The target was the nucleoside diphosphate kinase regulator from Bacteroidia.

Target sequence: MEEKIKITELDYTRLSNLVGLARKEKGIELKNLEALAHEIKRAEKVNSKEISSEFITMNSIVHVENIDTQKPMKIKIVYPKEADFTKGHVSVLSPLGSALLGYKVGDTVQFEAPRGKVSIKILAIEYQPEANGEYAI

Starting nanobody, numbered sequentially along the chain: EVQLVESGGGLVQPGRSLTLSCAASGFSVYYYPMGWYRQAPGKQRELVAAIDGTGILYADSVKGRFTISRDNAKNSIYLQMNSLRPEDTALYYCARDDFFWGDEDYLYWGQGTQVTVSS

Predicted structure:
């Protein structure tokens, strides 16, 4: 992955803490966790007041599409304790959540599932906290 | 390696109760969406119940009769099935759903446990 994702300095700090704690938790798949850790470490860190509204940040609400099935999905990227798949609240530690963080509208992201790679297109960001002046979430 | 092993199926009379168990290994049931699905002969596999973080979902056909739960210490999920009916007869599967909302091709599946409700 040549291109760096973009994340806010606040999200970087919180995600770094999360990754550090999650590494000590039995039952979290290390492969996905280490991939997230690598992406956030190399990410371009941007001040929350300066990040473009095109980028997916923590607590963003996004519209995506599974390219293979053409199934649209509306999701919110959240921290693990806030996950609720019945509401579309997707943990950033999940394969889907970690694949989306820091990417922008128009991007296609991929991750591994039991059947093989899944490709997800980012269609729109309905809500980005930073674009709405919410810099503390 | 992700593994899911169901147990607790059997033959029961209508109106009785049964508890299904699913032991997970290779991951913690606390961190990943989990669900029970069932497939009756000649029918498509359908969601019965699902659990994640703060959310629980039931199929309309089982609501009020079935209860999904999880025990993080035993790394297991359960399906308590009360007031069983002949139409509940099916092969019941435990699954981990990484936010595919039941798209079978992308879930991790157990082997299934048979529930037969004989009238």
């Amino acid at each position: 992955m040549e291109e760096k994702i973009k994340i806010t300095e606040l999200d970087y700090t919180r995600l770094s803490n999360l990754v550090g704690l999650a590494r000590k938790e039995k039952g979290i798949e290390l492969k996905n966790l280490e991939a997230l850790a690598h992406e956030i470490k190399r990410a371009e860190k941007v001040n929350s007041k300066e990040i473009s509204s095109e980028f997916i940040t923590m607590n963003s609400i996004v519209h995506v599409e599974n390219i293979d099935t053409q199934k649209p999905m509306k999701i919110k990227i959240v921290y693990p304790k806030e996950a609720d798949f019945t509401k579309g609240h997707v943990s950033v530690l999940s394969p889907l959540g970690s694949a989306l963080l820091g990417y922008k509208v128009g991007d296609t992201v991929q991750f591994e599932a039991p059947r093989g790679k899944v490709s997800i297109k980012i269609l729109a960001i309905e809500y980005q906290p930073e674009a709405n002046g919410e810099y503390a979430i | 390696e992700v593994q899911l092993v169901e147990s607790g199926g059997g033959l029961v009379q209508p109106g009785r109760s049964l508890t299904l168990s699913c032991a997970a290994s290779g991951f913690s049931v606390y961190y990943y969406p989990m669900g029970w699905y069932r497939q009756a002969p000649g029918k498509q596999r359908e969601l019965v119940a699902a659990i994640d973080g703060t959310g629980i979902l039931y199929a309309d056909s089982v609501k009020g009769r079935f209860t999904i739960s999880r025990d993080n210490a035993k790394n297991s999920i359960y399906l308590q099935m009360n007031s069983l009916r002949p139409e509940d007869t099916a092969l019941y599967y435990c699954a981990r759903d990484d936010f595919f909302w039941g798209d079978e091709d992308y879930l991790y599946w157990g082997q299934g446990t048979q529930v037969t409700v004989s009238s």

None of these binders was made or assayed, and all structures and effects on binding are predictions.

## Variant 1: Y106K

Y106K, in CDR3, gave a predicted loss relative to the starting design, which remained the baseline. Binder Tyr106 had rested against target Ala113 and Val118, whereas the lysine variant could not be placed reliably on the target. A flexible, charged side chain was probably a poor substitute for an aromatic ring on this nonpolar patch.

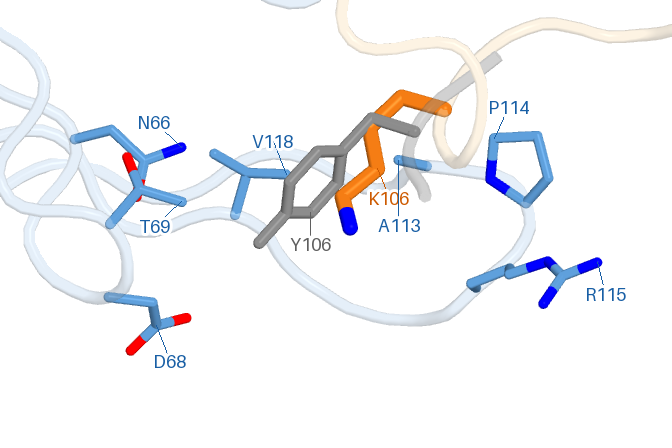
Y106K near target Asn66, Ala113 and Val118, with the old side chain in gray, the new one in orange and target residues in blue. These views use one predicted model apiece and draw its polar contacts as dashes; a bond that most other predictions lack is treated as absent in the text.

## Variant 2: T54R

The CDR2 substitution T54R produced a predicted gain and was carried forward. Binder Thr54 had formed a hydrogen bond with target Asp84 and a main-chain hydrogen bond with target Ala83. Arginine kept the main-chain bond and lay against target Glu82 and Asp84, an acidic pair that plausibly suited its length and positive charge. Binder Gly53 also gained a main-chain bond to target Ala83, although CDR3 lost some packing.

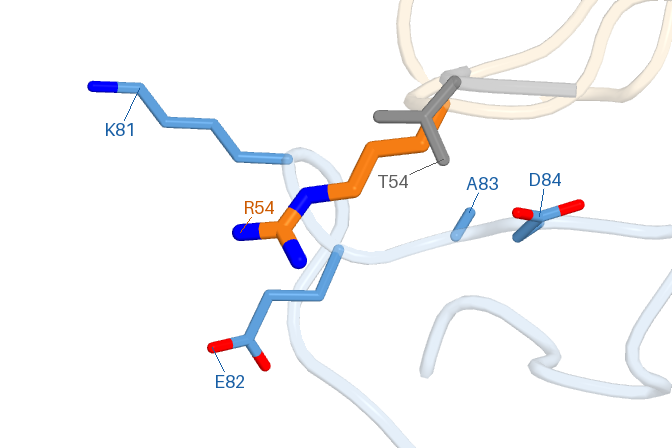
T54R beside target Glu82, Ala83 and Asp84.

## Variant 3: L57E

A predicted loss followed L57E in CDR2, and leucine was retained. Binder Leu57 had contacted the ring of target Phe85; with glutamate, no dependable binding arrangement emerged. The likely cost was placing a carboxylate, which favors water, against a hydrophobic side chain.

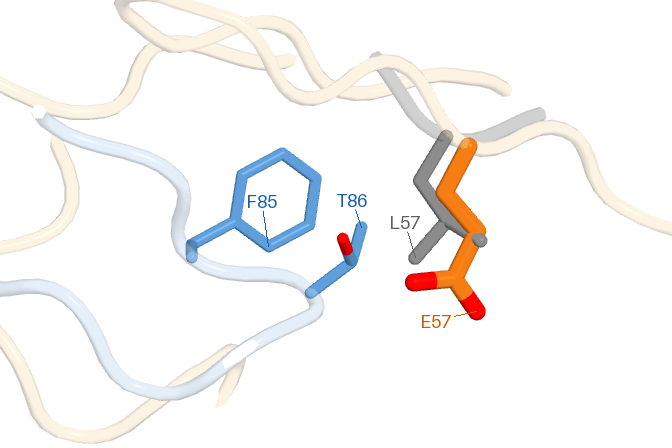
L57E with target Phe85 and Thr86.

## Variant 4: W101L

W101L, in CDR3, resulted in a predicted loss and was not kept. Binder Trp101 had packed against target Phe85, while leucine met target Met73 in a shifted complex. Binder Tyr31 lost its contacts with target Pro80 and Leu93, although CDR1 made new ones with target Gly27 and Glu29. The loss may have reflected this wider rearrangement as much as the local change.

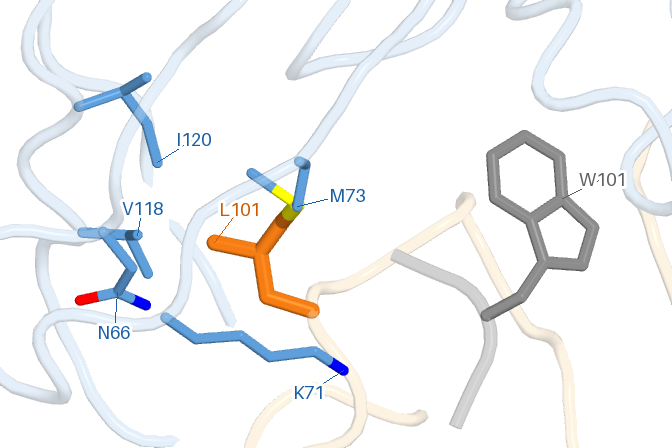
W101L near target Lys71, Met73 and Ile120, with the old binder superimposed on the new pose.

## Variant 5: L107I

The CDR3 substitution L107I left predicted binding essentially unchanged, and the baseline stood. Both side chains only grazed target Pro114, consistent with a peripheral position that did not discriminate between two similar hydrophobic residues.

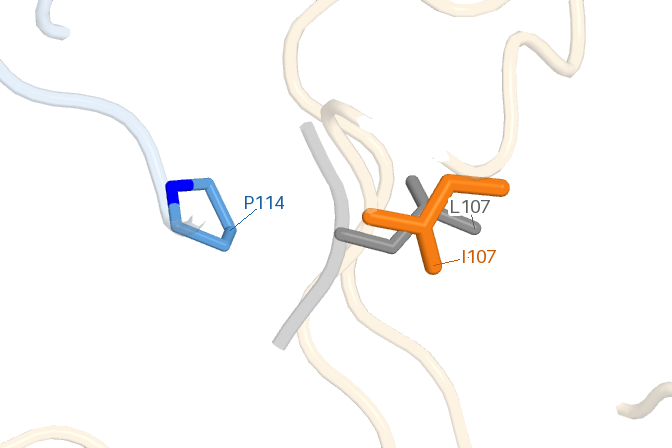
L107I next to target Pro114.

## Variant 6: P33I and D105L

Together, P33I in CDR1 and D105L in CDR3 yielded a large predicted gain, and both entered the baseline. Binder Pro33 had made no consistent target contact, but isoleucine reached target Phe85. At binder position 105, leucine gave up the aspartate's salt bridge to target Arg115 while still lying against that residue. Added nonpolar contact at either site could have helped, but the two contributions were not separated.

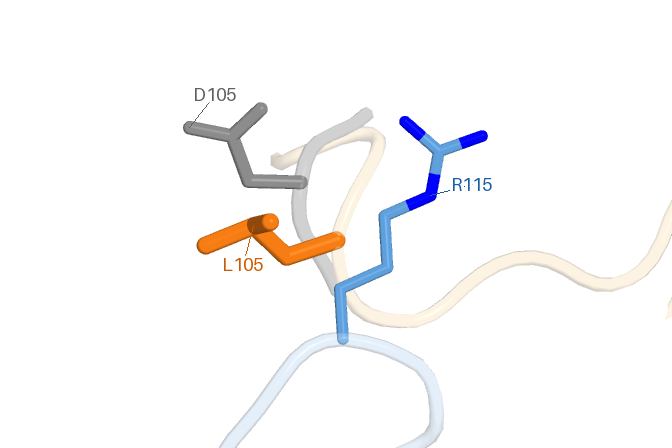
D105L alongside target Arg115.

## Variant 7: Y31R and G55A

Combining Y31R in CDR1 with G55A in CDR2 caused a large predicted loss, so neither was adopted. Binder Tyr31 had nestled among target Ala22, Gly27, Ile28, Pro80 and Leu93 and hydrogen-bonded to target Glu25. Binder Gly55 had only skirted the target stretch from Ala83 to Thr86. The variant's position on the target was uncertain. Arginine may have fitted the largely nonpolar tyrosine site poorly, alanine may have strained the CDR2 turn, or both.

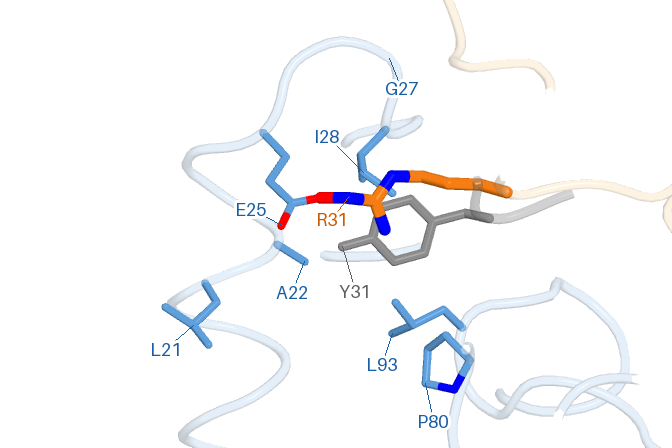
Y31R among target Ala22, Glu25, Ile28, Pro80 and Leu93.

## Variant 8: L105E

L105E, in CDR3, led to a predicted loss, and leucine stayed. Both residues packed against target Arg115, but glutamate formed no salt bridge despite its complementary charge. This suggested that a nonpolar neighbor for the arginine was more useful here than an acid.

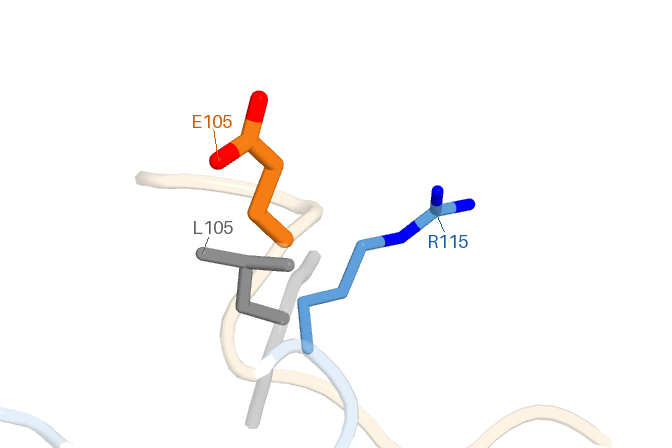
L105E beside target Arg115.

## Variant 9: G53N

With G53N in CDR2 came a predicted gain and a new baseline. Binder Gly53 had made only marginal contact with target Pro80, Lys81 and Ala83. Asparagine hydrogen-bonded to the backbone of target Pro80 and leaned on target Lys81, while binder Arg54 added packing against target Ala83. The short amide probably helped secure CDR2 to this part of the target.

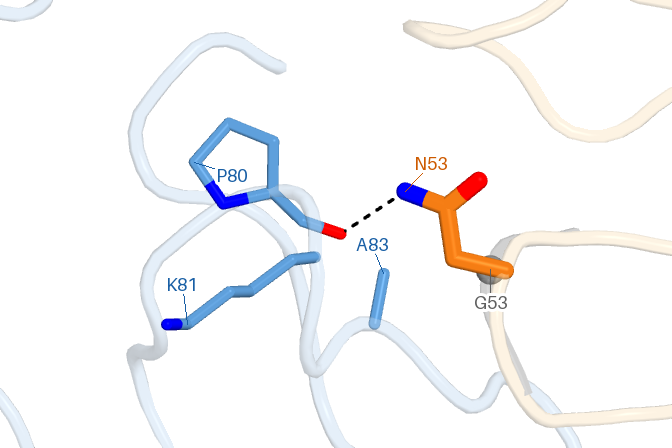
G53N with target Pro80, Lys81 and Ala83.

## Variant 10: G55H

G55H, in CDR2, incurred a large predicted loss and was dropped. Where glycine had scarcely met the target, histidine hydrogen-bonded to target Asp84 and packed against it and Phe85. These added contacts did not explain the result. Others changed elsewhere, including the loss of a hydrogen bond from binder Tyr30 to the backbone of target Lys81. Glycine may have allowed a loop conformation that other residues adopt less easily.

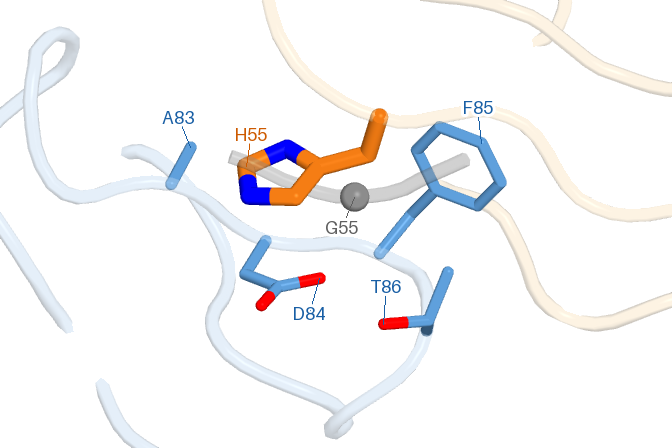
G55H near target Asp84 and Phe85.

## Variant 11: G55R

At the same position, G55R also gave a large predicted loss, leaving glycine in place. No reliable complex was obtained to compare with glycine's light contact along target Ala83 to Thr86. Because alanine, histidine and arginine had all appeared in strongly disfavored variants, a need for glycine's small size or backbone freedom seemed likely, although alanine was not examined alone.

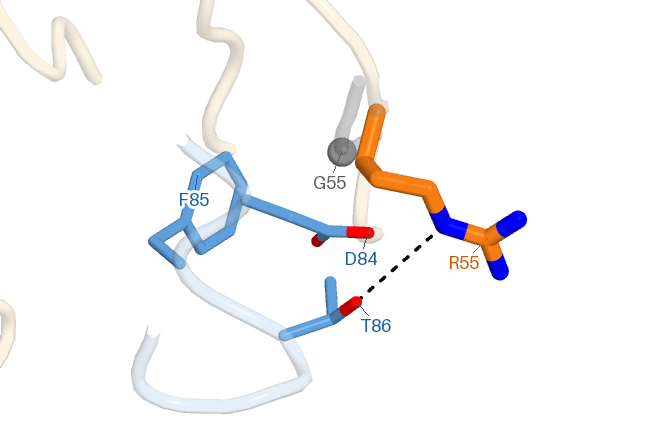
G55R next to target Asp84, Phe85 and Thr86.

## Variant 12: I56V and W101D

The pairing of I56V in CDR2 and W101D in CDR3 brought a predicted gain, and both were carried forward. Valine, like isoleucine, only brushed target Phe85 and Thr86. In the preceding baseline, binder Trp101 had lain against target Asn66, Lys71, Met73 and Ile120. Aspartate contacted only Lys71, through packing and a backbone hydrogen bond, while binder Phe99 gained contacts with target Val118 and Ile120.

A small acidic residue may have suited the lysine and left room for binder Phe99, a combination that leucine had not offered. The gain could not, however, be assigned to either substitution alone.

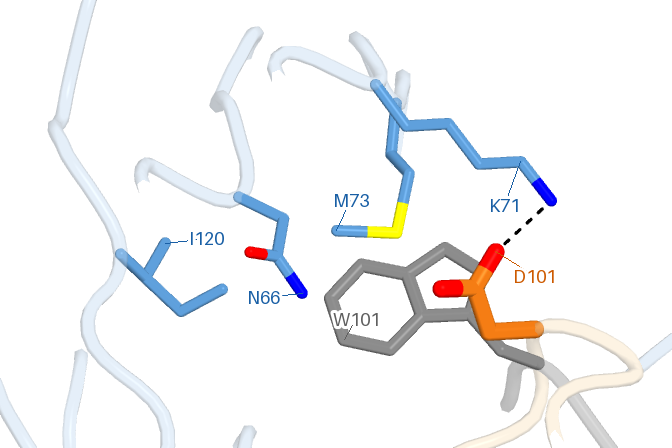
W101D among target Asn66, Lys71, Met73 and Ile120.

## Variant 13: F100W

A large predicted loss accompanied F100W in CDR3, and phenylalanine was kept. Both rings contacted target Phe85, and binder Phe99 gained a contact with target Asn66, so the contacts offered no clear explanation. The bulkier indole may have been harder to accommodate.

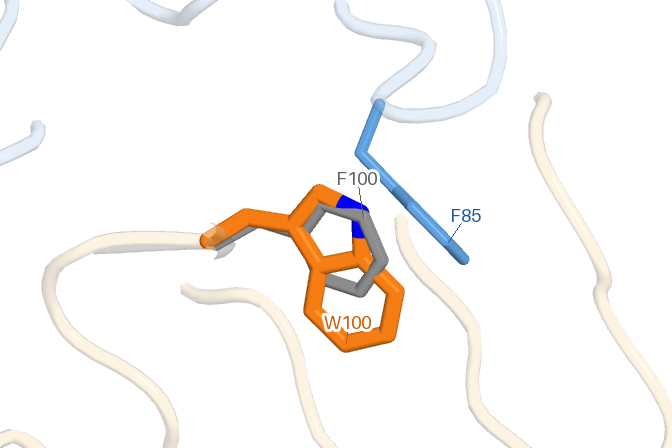
F100W beside target Phe85.

## Variant 14: L57K and F100Y

L57K in CDR2, made together with F100Y in CDR3, produced a large predicted loss; the baseline was unchanged. Both original residues had packed against target Phe85. In the repositioned complex, binder Lys57 touched target Phe85 and Thr86, but binder Tyr100 had no persistent partner. CDR1 formed new hydrogen bonds to the target backbone, while binder Tyr31 lost its bond to target Glu25. This variant alone could not show which substitution was responsible.

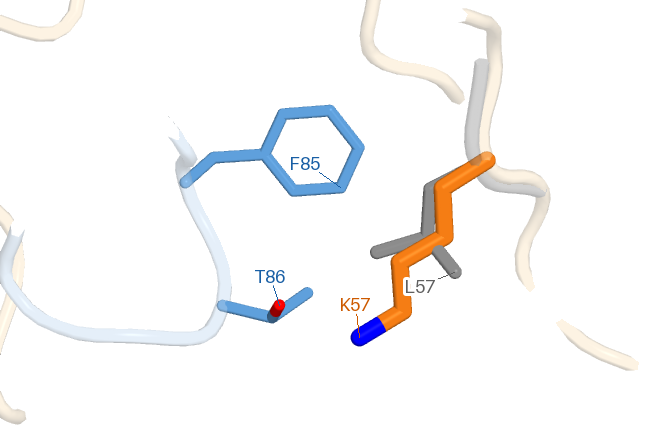
L57K near target Phe85 and Thr86, with the old binder superimposed on the new pose.

## Variant 15: F100Y

On its own, F100Y was predicted to be about neutral and was not adopted. Tyrosine preserved the contact with target Phe85, although binder Tyr106 lost its contact with target Ala113. Tolerance of the hydroxyl implicated L57K, alone or in combination with F100Y, in the previous loss.

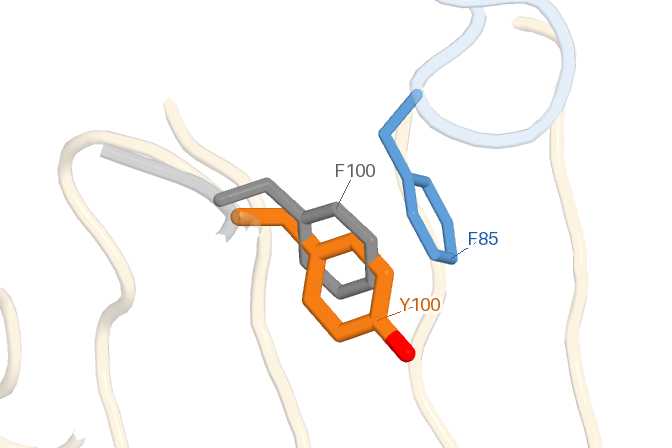
F100Y with target Phe85.

## Final design and target preferences

The best design was variant 12, which carried P33I, G53N, T54R, I56V, W101D and D105L and showed a large predicted gain over the start, with a confidently modelled interface.

Final sequence: EVQLVESGGGLVQPGRSLTLSCAASGFSVYYYIMGWYRQAPGKQRELVAAIDNRGVLYADSVKGRFTISRDNAKNSIYLQMNSLRPEDTALYYCARDDFFDGDELYLYWGQGTQVTVSS

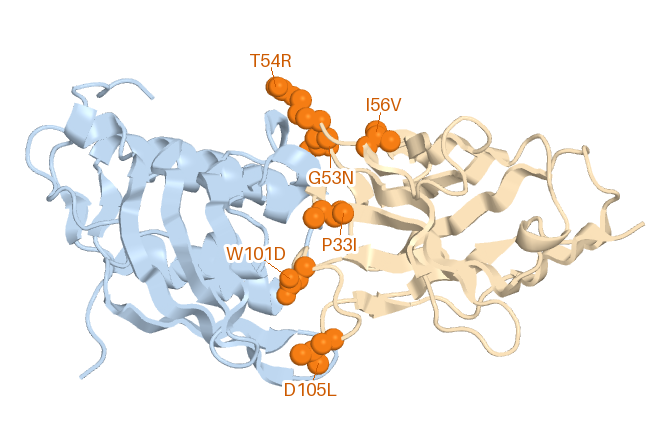
The final complex, with the target in pale blue, the binder in pale orange and side chains that differ from the start as orange spheres.

The predictions favored a hydrophobic surround for target Phe85, supplied by binder Ile33, Ala50, Leu57 and Phe100, with tyrosine tolerated at position 100. Aromatic residues covered two further patches: binder Tyr31 sat by target Ile28, Pro80 and Leu93, and binder Phe99 and Tyr106 lay around target Val118. Beside target Arg115, leucine was preferred to glutamate at binder position 105, while binder Glu104 supplied a salt bridge.

Along target Pro80 to Asp84, the models favored polar residues, namely an amide at binder position 53 and arginine at 54, followed by glycine at 55. Binder Arg96 paired with target Glu29, and aspartate at binder position 101, assessed only together with Val56, sat against target Lys71. The predictions argued against a charge at binder position 57, larger residues at 55, tryptophan at 100, leucine at 101 and lysine at 106.